Nanobody variants against a PP2A subunit A/SF3B1-like HEAT repeat protein

The target is a eukaryotic phosphatase PP2A regulatory subunit A/splicing factor 3B subunit 1-like HEAT repeat domain-containing protein, possibly just one domain of it. All structures and binding effects here are computed, with nothing measured experimentally.

Target sequence: MVANQLYELCEAVGPEPTRAELVPAYVRLLRDNEAEVRIAAAGKVTKFCRILSPDLAIQHTLPCVKELSSDSSQHVRSALASVIMGMALVLGKEATIEQLLPIFLSLLKDEFPDVRLNIISKLDQVN

Starting nanobody: EVQLVESGGGLVQPGGSLRLSCAASGFPAINSVESWVRQAPGKGLEWIGRINMEGSTEYNPSLKSLVTISRDNSKNTLYLQMNSLRAEDTATYYCAKIVLLAIRKSKTIILDFYWGQGTTVTVSS

Backbone model:
């Protein structure tokens, strides 16, 4: 079975608290000492947030996302830039304005062109 | 290659019991959330229950008295024991798995859903 509807898969796995059992493990990956692990985790963070409810994603993953936007590695910041527009769709309008927008603006002002170009290219694809 | 294969379905009389198996291959047995789900003919998906990474179970309240989930990590196999079966329990039964796996050697994180092809249970006289 190939499912293209993530919300149906999430409901099939169980109620929200069941899915939240993955949070401690994913947060540890987002905060890993090795940059290559943080790069990989940042790149999938929007998919992880879709598994959670908006409230749980805001509570548990947004603090980590804010940390990643200031990560010492430009490659971590670039990976985050590639997925952060998708997070807005997951978290909803209020959380996007209050918490994602400052992170988004920080990435637009990143000192490295690759980070800035990555965030700009996603704007063209989505809106 | 990751595969989930359900087995153990078939025809059973009302009041009977049946144990379904879900054999997993291609991934370690642990570090996932594992669930049983069913779909009766013409109906939507219904969550039955799950077993977490620590072995703790949780069940759909409407089915809790009828089902037991267990896991044999040495065989990488998930089980669903069903008792006191009724005609309304006729369905295709699926196992489902959310895997979160970090492979540090290749610097890869796997976060994926896996879903078996299902095994059919028919409860009928």
């Amino acid at each position: 079975m190939v499912a293209n509807q993530l919300y149906e898969l999430c409901e099939a796995v169980g109620p929200e608290p069941t899915r939240a059992e993955l949070v401690p493990a994913y947060v540890r990956l987002l905060r890993d000492n090795e940059a290559e692990v943080r790069i990989a985790a940042a790149g999938k963070v929007t998919k992880f947030c879709r598994i959670l409810s908006p409230d749980l994603a805001i509570q548990h993953t947004l603090p980590c996302v804010k940390e990643l936007s200031s990560d010492s590695s430009q490659h971590v910041r670039s990976a985050l830039a590639s997925v952060i527009m998708g997070m807005a769709l997951v978290l909803g309008k209020e959380a996007t304005i209050e918490q994602l927008l400052p992170i988004f603006l920080s990435l637009l002002k990143d000192e490295f062109p690759d980070v800035r170009l990555n965030i700009i290219s996603k704007l063209d694809q989505v809106n | 290659e990751v595969q989930l294969v359900e087995s153990g379905g078939g025809l059973v009389q009302p009041g009977g019991s049946l144990r379904l198996s879900c054999a997993a291959s291609g991934f370690p047995a642990i570090n996932s959330v594992e669930s049983w789900v069913r779909q009766a003919p013409g109906k939507g998906l219904e969550w039955i229950g799950r077993i977490n990474m620590e072995g703790s179970t949780e069940y759909n309240p409407s089915l809790k008295s009828l089902v037991t989930i267990s896991r044999d990590n040495s065989k990488n196999t998930l089980y669903l024991q069903m008792n006191s079966l009724r005609a309304e329990d006729t369905a295709t039964y699926y196992c489902a798995k959310i895997v979160l796996l970090a492979i540090r050697k290749s610097k890869t994180i796997i976060l994926d859903f896996y879903w078996g092809q299902g095994t059919t249970v028919t409860v009928s006289s």

Numbering runs sequentially along each chain, without an antibody scheme. The nanobody's CDR3 lies across a mostly helical surface, covering target Leu22, Leu29, Phe48 and Ile51. Binder Ser35 and Trp47 hydrogen-bond to the backbone of target Val13, while binder Arg50, Arg104 and Asp112 form salt bridges with target Glu21, Asp32 and Lys47, respectively. Each round mutates the current lead, initially this design, and is judged against it.

1. F113I changes a CDR3 phenylalanine that touches target Leu6, Leu9, Cys10, Val13 and Ile51. If I had to sum up the prediction in a word, it'd be worse. Isoleucine keeps only target Leu9, so in this setting it apparently cannot cover the ring's hydrophobic patch.

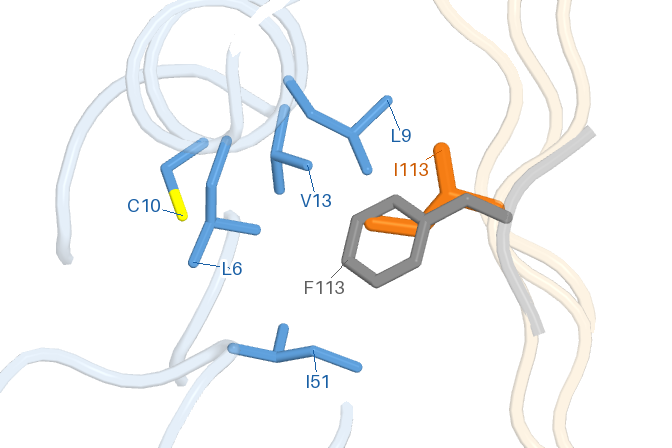
F113I near target Leu6, Leu9, Cys10, Val13 and Ile51, with the old side chain gray, the new one orange and target residues blue. The close-ups each come from a single predicted structure, whose polar contacts are dashed; the text counts only contacts that most of the models share.

2. F113A replaces the same ring on the same patch. It's worth a look, because it impairs predicted binding. Alanine also reaches only target Leu9, and binder Arg50 loses its salt bridge. A methyl group probably leaves too much space unfilled.

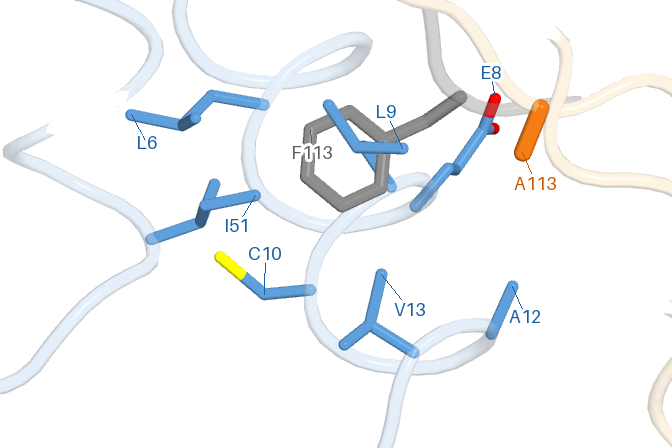
F113A near target Leu6, Leu9, Cys10, Val13 and Ile51.

3. N52F replaces a CDR2 asparagine that grazes target Glu21. Predicted binding trails that of the current lead. The variant cannot be placed reliably, so contacts offer no explanation.

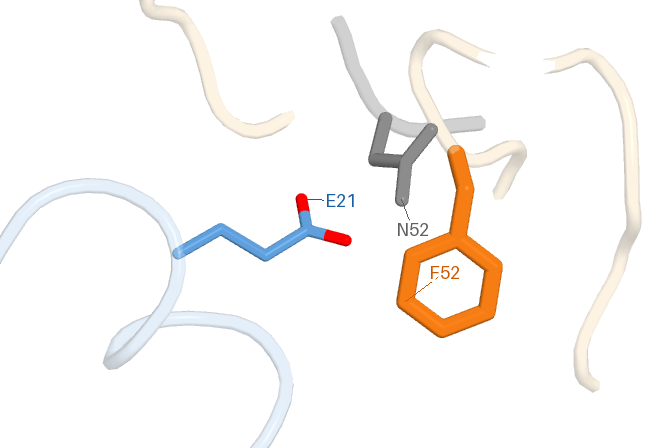
N52F beside target Glu21.

4. S35Q lengthens the CDR1 serine that sits against target Val13 and bonds to its backbone. My short summary of the prediction is far worse. No dependable pose emerges, though I suspect glutamine is too long for such a close approach.

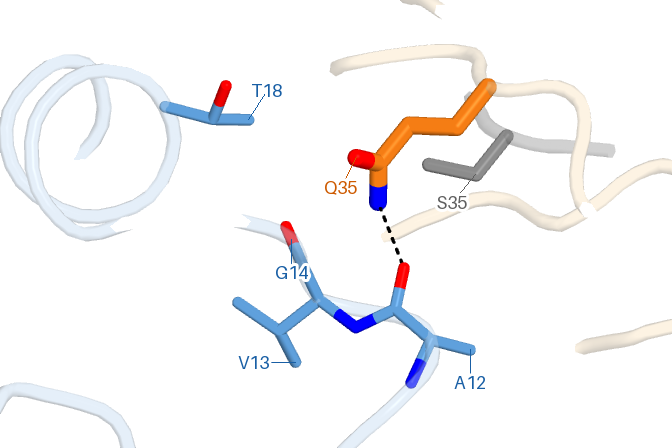
S35Q near target Ala12, Val13, Gly14 and Thr18.

5. L100S changes a CDR3 leucine resting on target Ala25, Tyr26 and Leu29. It deserves attention because computed binding falls sharply, leaving the starting design as the current lead. The variant's placement is uncertain, but a small polar residue would plausibly cover this greasy surface poorly.

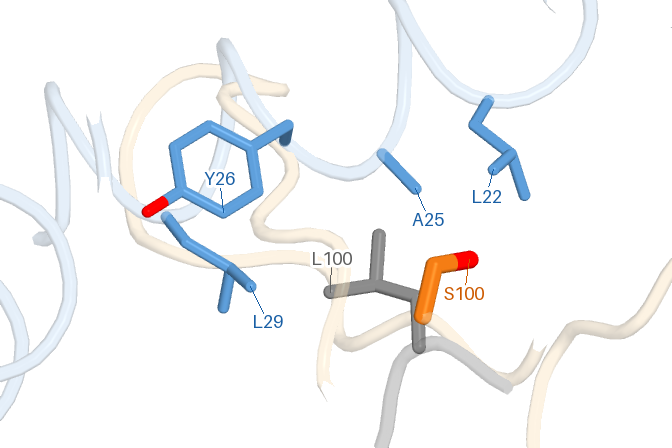
L100S laid onto the earlier design's pose, with target Leu22, Ala25, Tyr26 and Leu29.

6. N31F/I109V changes a CDR1 asparagine with no steady contact and a CDR3 isoleucine touching target Leu29, Ala40 and Ala41. Predicted binding surpasses that of the current lead, and both mutations carry forward. Valine keeps those partners, while phenylalanine picks up target Glu21, Leu22 and Ala25, and nearby packing rearranges. The added aromatic surface is a plausible reason, but neither mutation is tested alone.

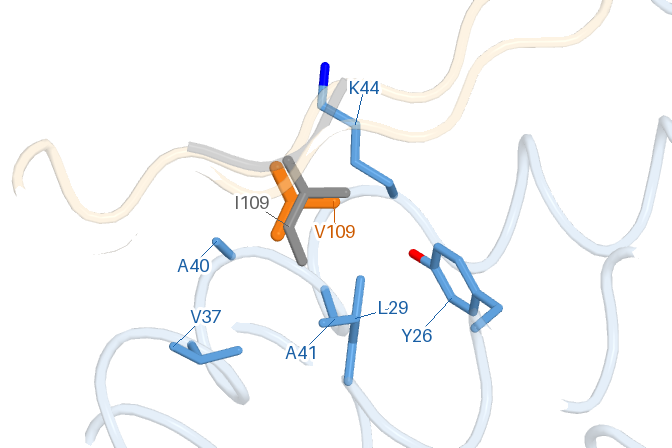
I109V near target Leu29, Ala40, Ala41 and Lys44.

7. F31L/K107R swaps that ring on target Glu21, Leu22 and Ala25, plus a CDR3 lysine lying against target Glu36. In a word, the prediction is worse. Leucine only brushes target Ala25 and Arg28, and arginine hardly reaches target Glu36. The nanobody shifts, taking its Ser35 off target Val13. Either mutation could be responsible.

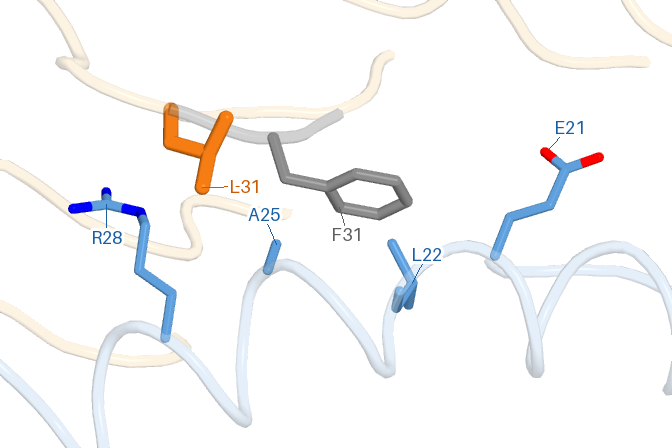
F31L near target Glu21, Leu22, Ala25 and Arg28.

8. A102L enlarges a CDR3 alanine touching target Leu29. It's worth a look, because it improves predicted binding and joins the current lead. Leucine contacts target Val37, taking over from binder Arg104. A longer hydrophobic side chain probably suits that nonpolar spot.

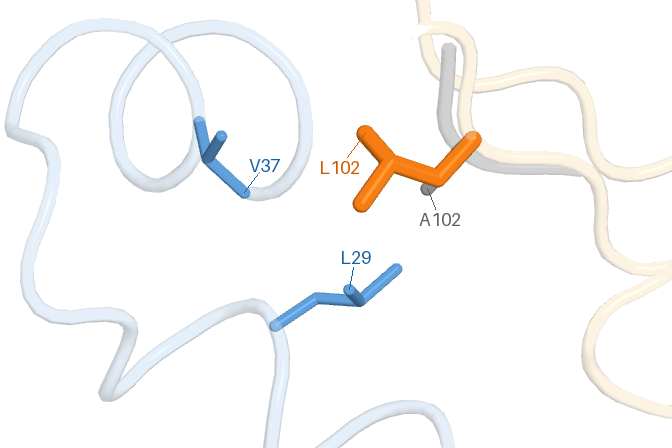
A102L with target Leu29 and Val37.

9. F31W/N52H alters the phenylalanine on target Glu21, Leu22 and Ala25, and the asparagine skimming target Glu21. Modelled binding falls behind that of the current lead. Both new residues reach target Pro17, and tryptophan hydrogen-bonds to target Glu21 but leaves Ala25. Binder Ser35 and Trp47 lose their bonds to target Val13, which may outweigh the gains.

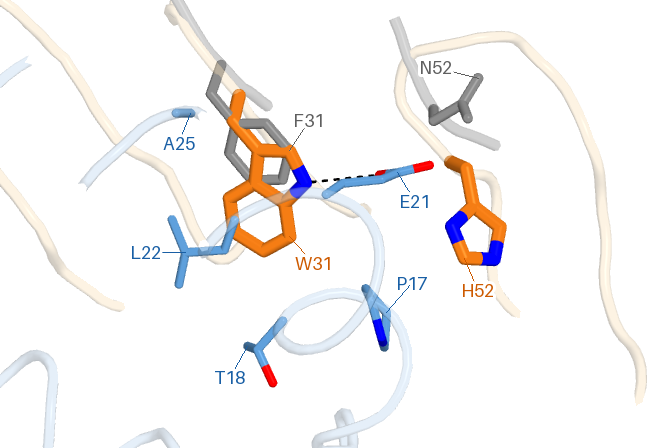
F31W/N52H near target Pro17, Glu21, Leu22 and Ala25.

10. F31H/L102V changes the same phenylalanine along with the leucine on target Val37. Put briefly, the computed result is far worse. Histidine retains only target Ala25, and valine touches target Leu29 instead of Val37. Thinner hydrophobic coverage at both sites may be the cause, though their shares cannot be separated.

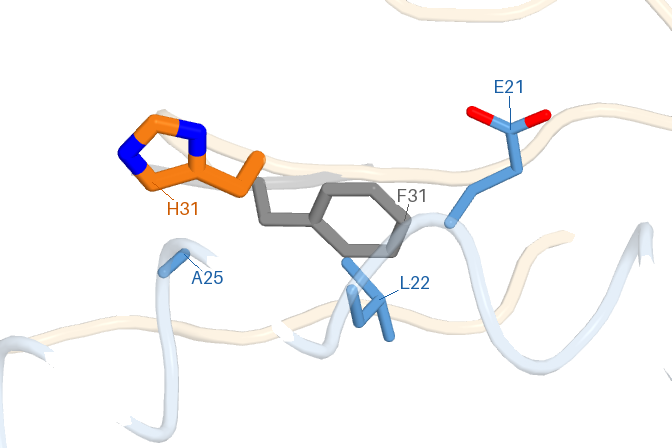
F31H near target Glu21, Leu22 and Ala25.

11. F113I returns, now in a lead where the phenylalanine touches only target Leu9. It merits a look, because predicted binding improves, and the mutation is kept. Isoleucine contacts target Cys10, Val13 and Ile51, and binder Leu45, Val109 and Trp115 gain contacts too. This mutation lost in round 1, so the intervening changes seem to have altered which shape fits here.

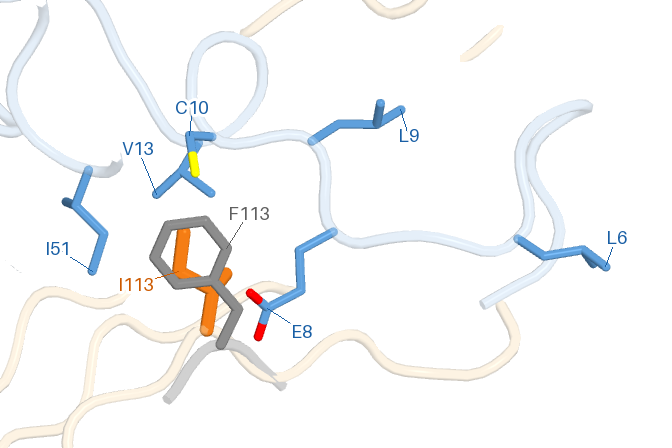
F113I near target Leu9, Cys10, Val13 and Ile51.

12. K107R/D112Y replaces the lysine against target Glu36 and the CDR3 aspartate paired with target Lys47. Predicted binding trails the current lead's by a wide margin. Arginine forms a salt bridge with target Glu36 and touches Ile39, while tyrosine meets target Val2. The pose moves, breaking binder Ser35's bond to target Val13 and binder Arg104's bridge to target Asp32. Losing the aspartate's charge pair may contribute, but K107R also featured in round 7's shift.

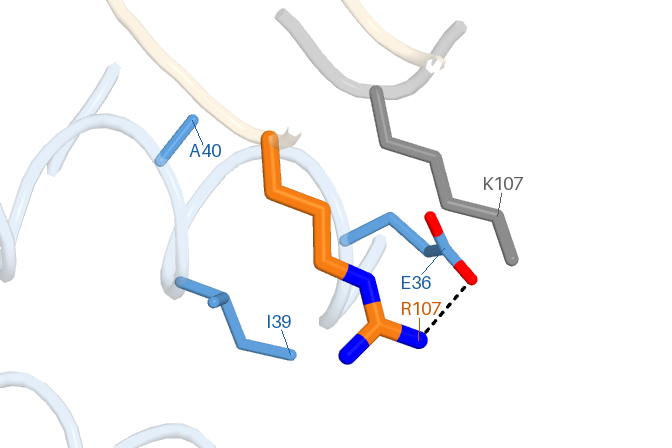
K107R near target Glu36, Ile39 and Ala40.

13. I113H replaces the isoleucine nestled against target Cys10, Val13 and Ile51. My one-word reading of the prediction is worse. Histidine holds no steady contact, probably because its polar ring is a poor match for this hydrophobic patch.

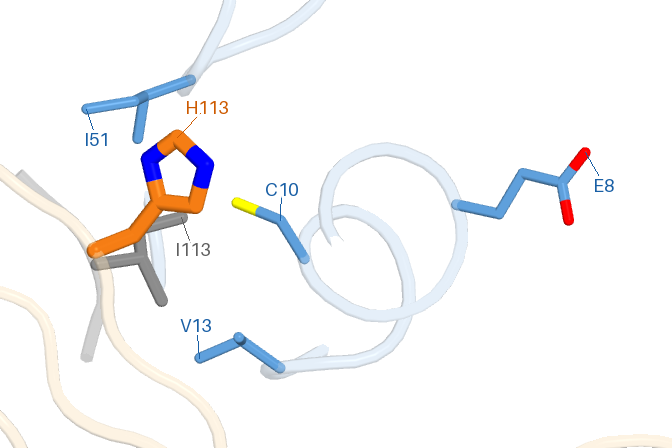
I113H near target Cys10, Val13 and Ile51.

14. S35Y puts a ring in place of the serine bonded to target Val13. It's instructive, because expected binding drops steeply. Tyrosine still touches that valine, but the backbone bonds from binder positions 35 and 47 both disappear. As with glutamine, bulk seems the likely problem.

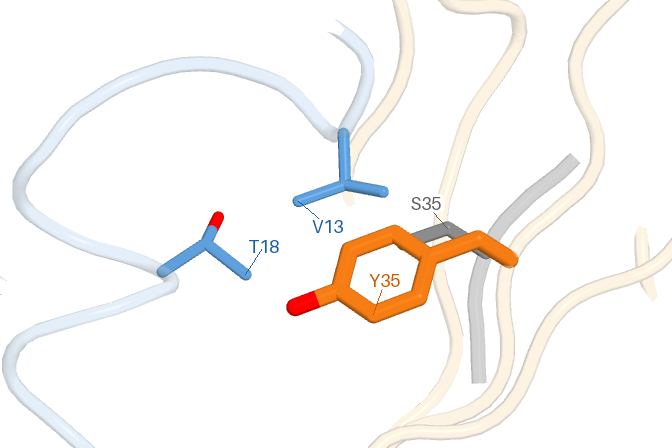
S35Y with target Val13 and Thr18.

15. R50Y changes the CDR2 arginine that rests on target Thr18 and pairs with target Glu21. Computed binding is weaker than the current lead's. Tyrosine finds no lasting partner, and a new hydrogen bond from binder Asn52 to target Glu21 apparently cannot replace the salt bridge and packing.

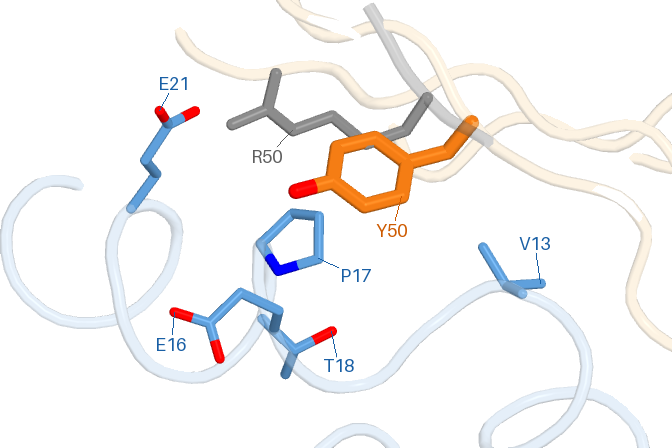
R50Y near target Val13, Thr18 and Glu21.

16. K107G removes the side chain lying against target Glu36. If I had to give the prediction one word, it'd be neutral, so the current lead stays. Glycine just skims target Glu36 and Ala40, suggesting that the lysine's contact adds little.

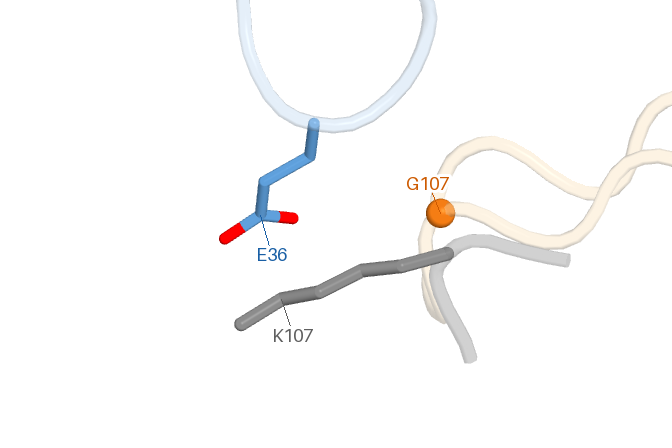
K107G beside target Glu36.

17. R104K swaps a CDR3 arginine that bridges to target Asp32 and Glu34 while sitting near target Arg28. It's worth a look, because predicted binding hardly moves, and the current lead is retained. Lysine makes no steady contact. Perhaps relief from the like-charge repulsion offsets the lost salt bridges.

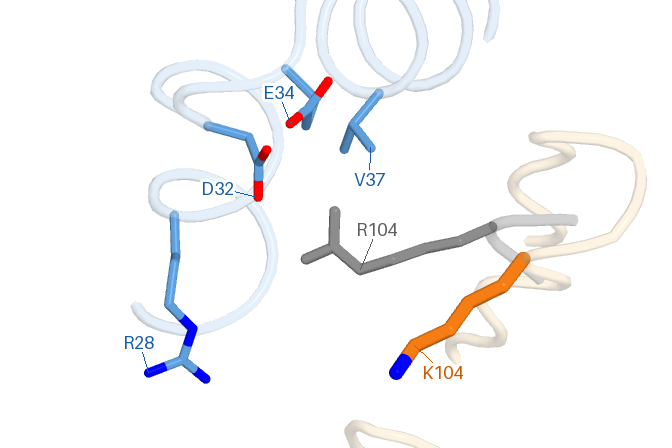
R104K near target Arg28, Asp32 and Glu34.

The best design overall is the lead from round 11, carrying N31F/A102L/I109V/F113I. It is predicted to bind far better than the start, with a confidently modelled interface.

Final sequence: EVQLVESGGGLVQPGGSLRLSCAASGFPAIFSVESWVRQAPGKGLEWIGRINMEGSTEYNPSLKSLVTISRDNSKNTLYLQMNSLRAEDTATYYCAKIVLLLIRKSKTVILDIYWGQGTTVTVSS

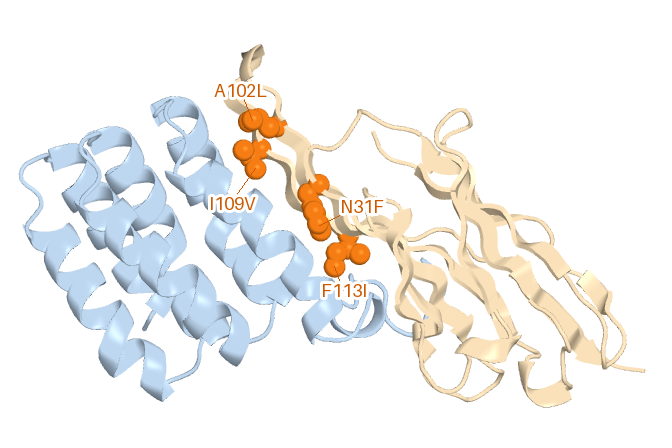
The final complex, with the target pale blue, the binder pale orange and side chains that differ from the start as orange spheres.

The predictions favor hydrophobic coverage of the target's helices. On the binder, that means Leu100 over target Ala25, Tyr26 and Leu29, and Leu102 reaching target Val37. Binder Phe31 over target Leu22 also looks useful, although it and its alternatives are only tested alongside other mutations. Binder position 113 prefers a substantial nonpolar side chain, whose best shape depends on the rest of the design: phenylalanine at the start, isoleucine in the final background.

Among polar contacts, the predictions favor a small binder Ser35, which bonds to the target Val13 backbone alongside binder Trp47, and a positive Arg50 facing target Glu21. Binder Asp112 opposite target Lys47 is probably worth keeping, while positions 104 and 107 tolerate lysine and glycine, respectively. The binder changes to avoid are bulk at 35, small or polar residues at 100 and 113, and probably rings at 52, along with new contacts that come at the expense of the bonds to target Val13.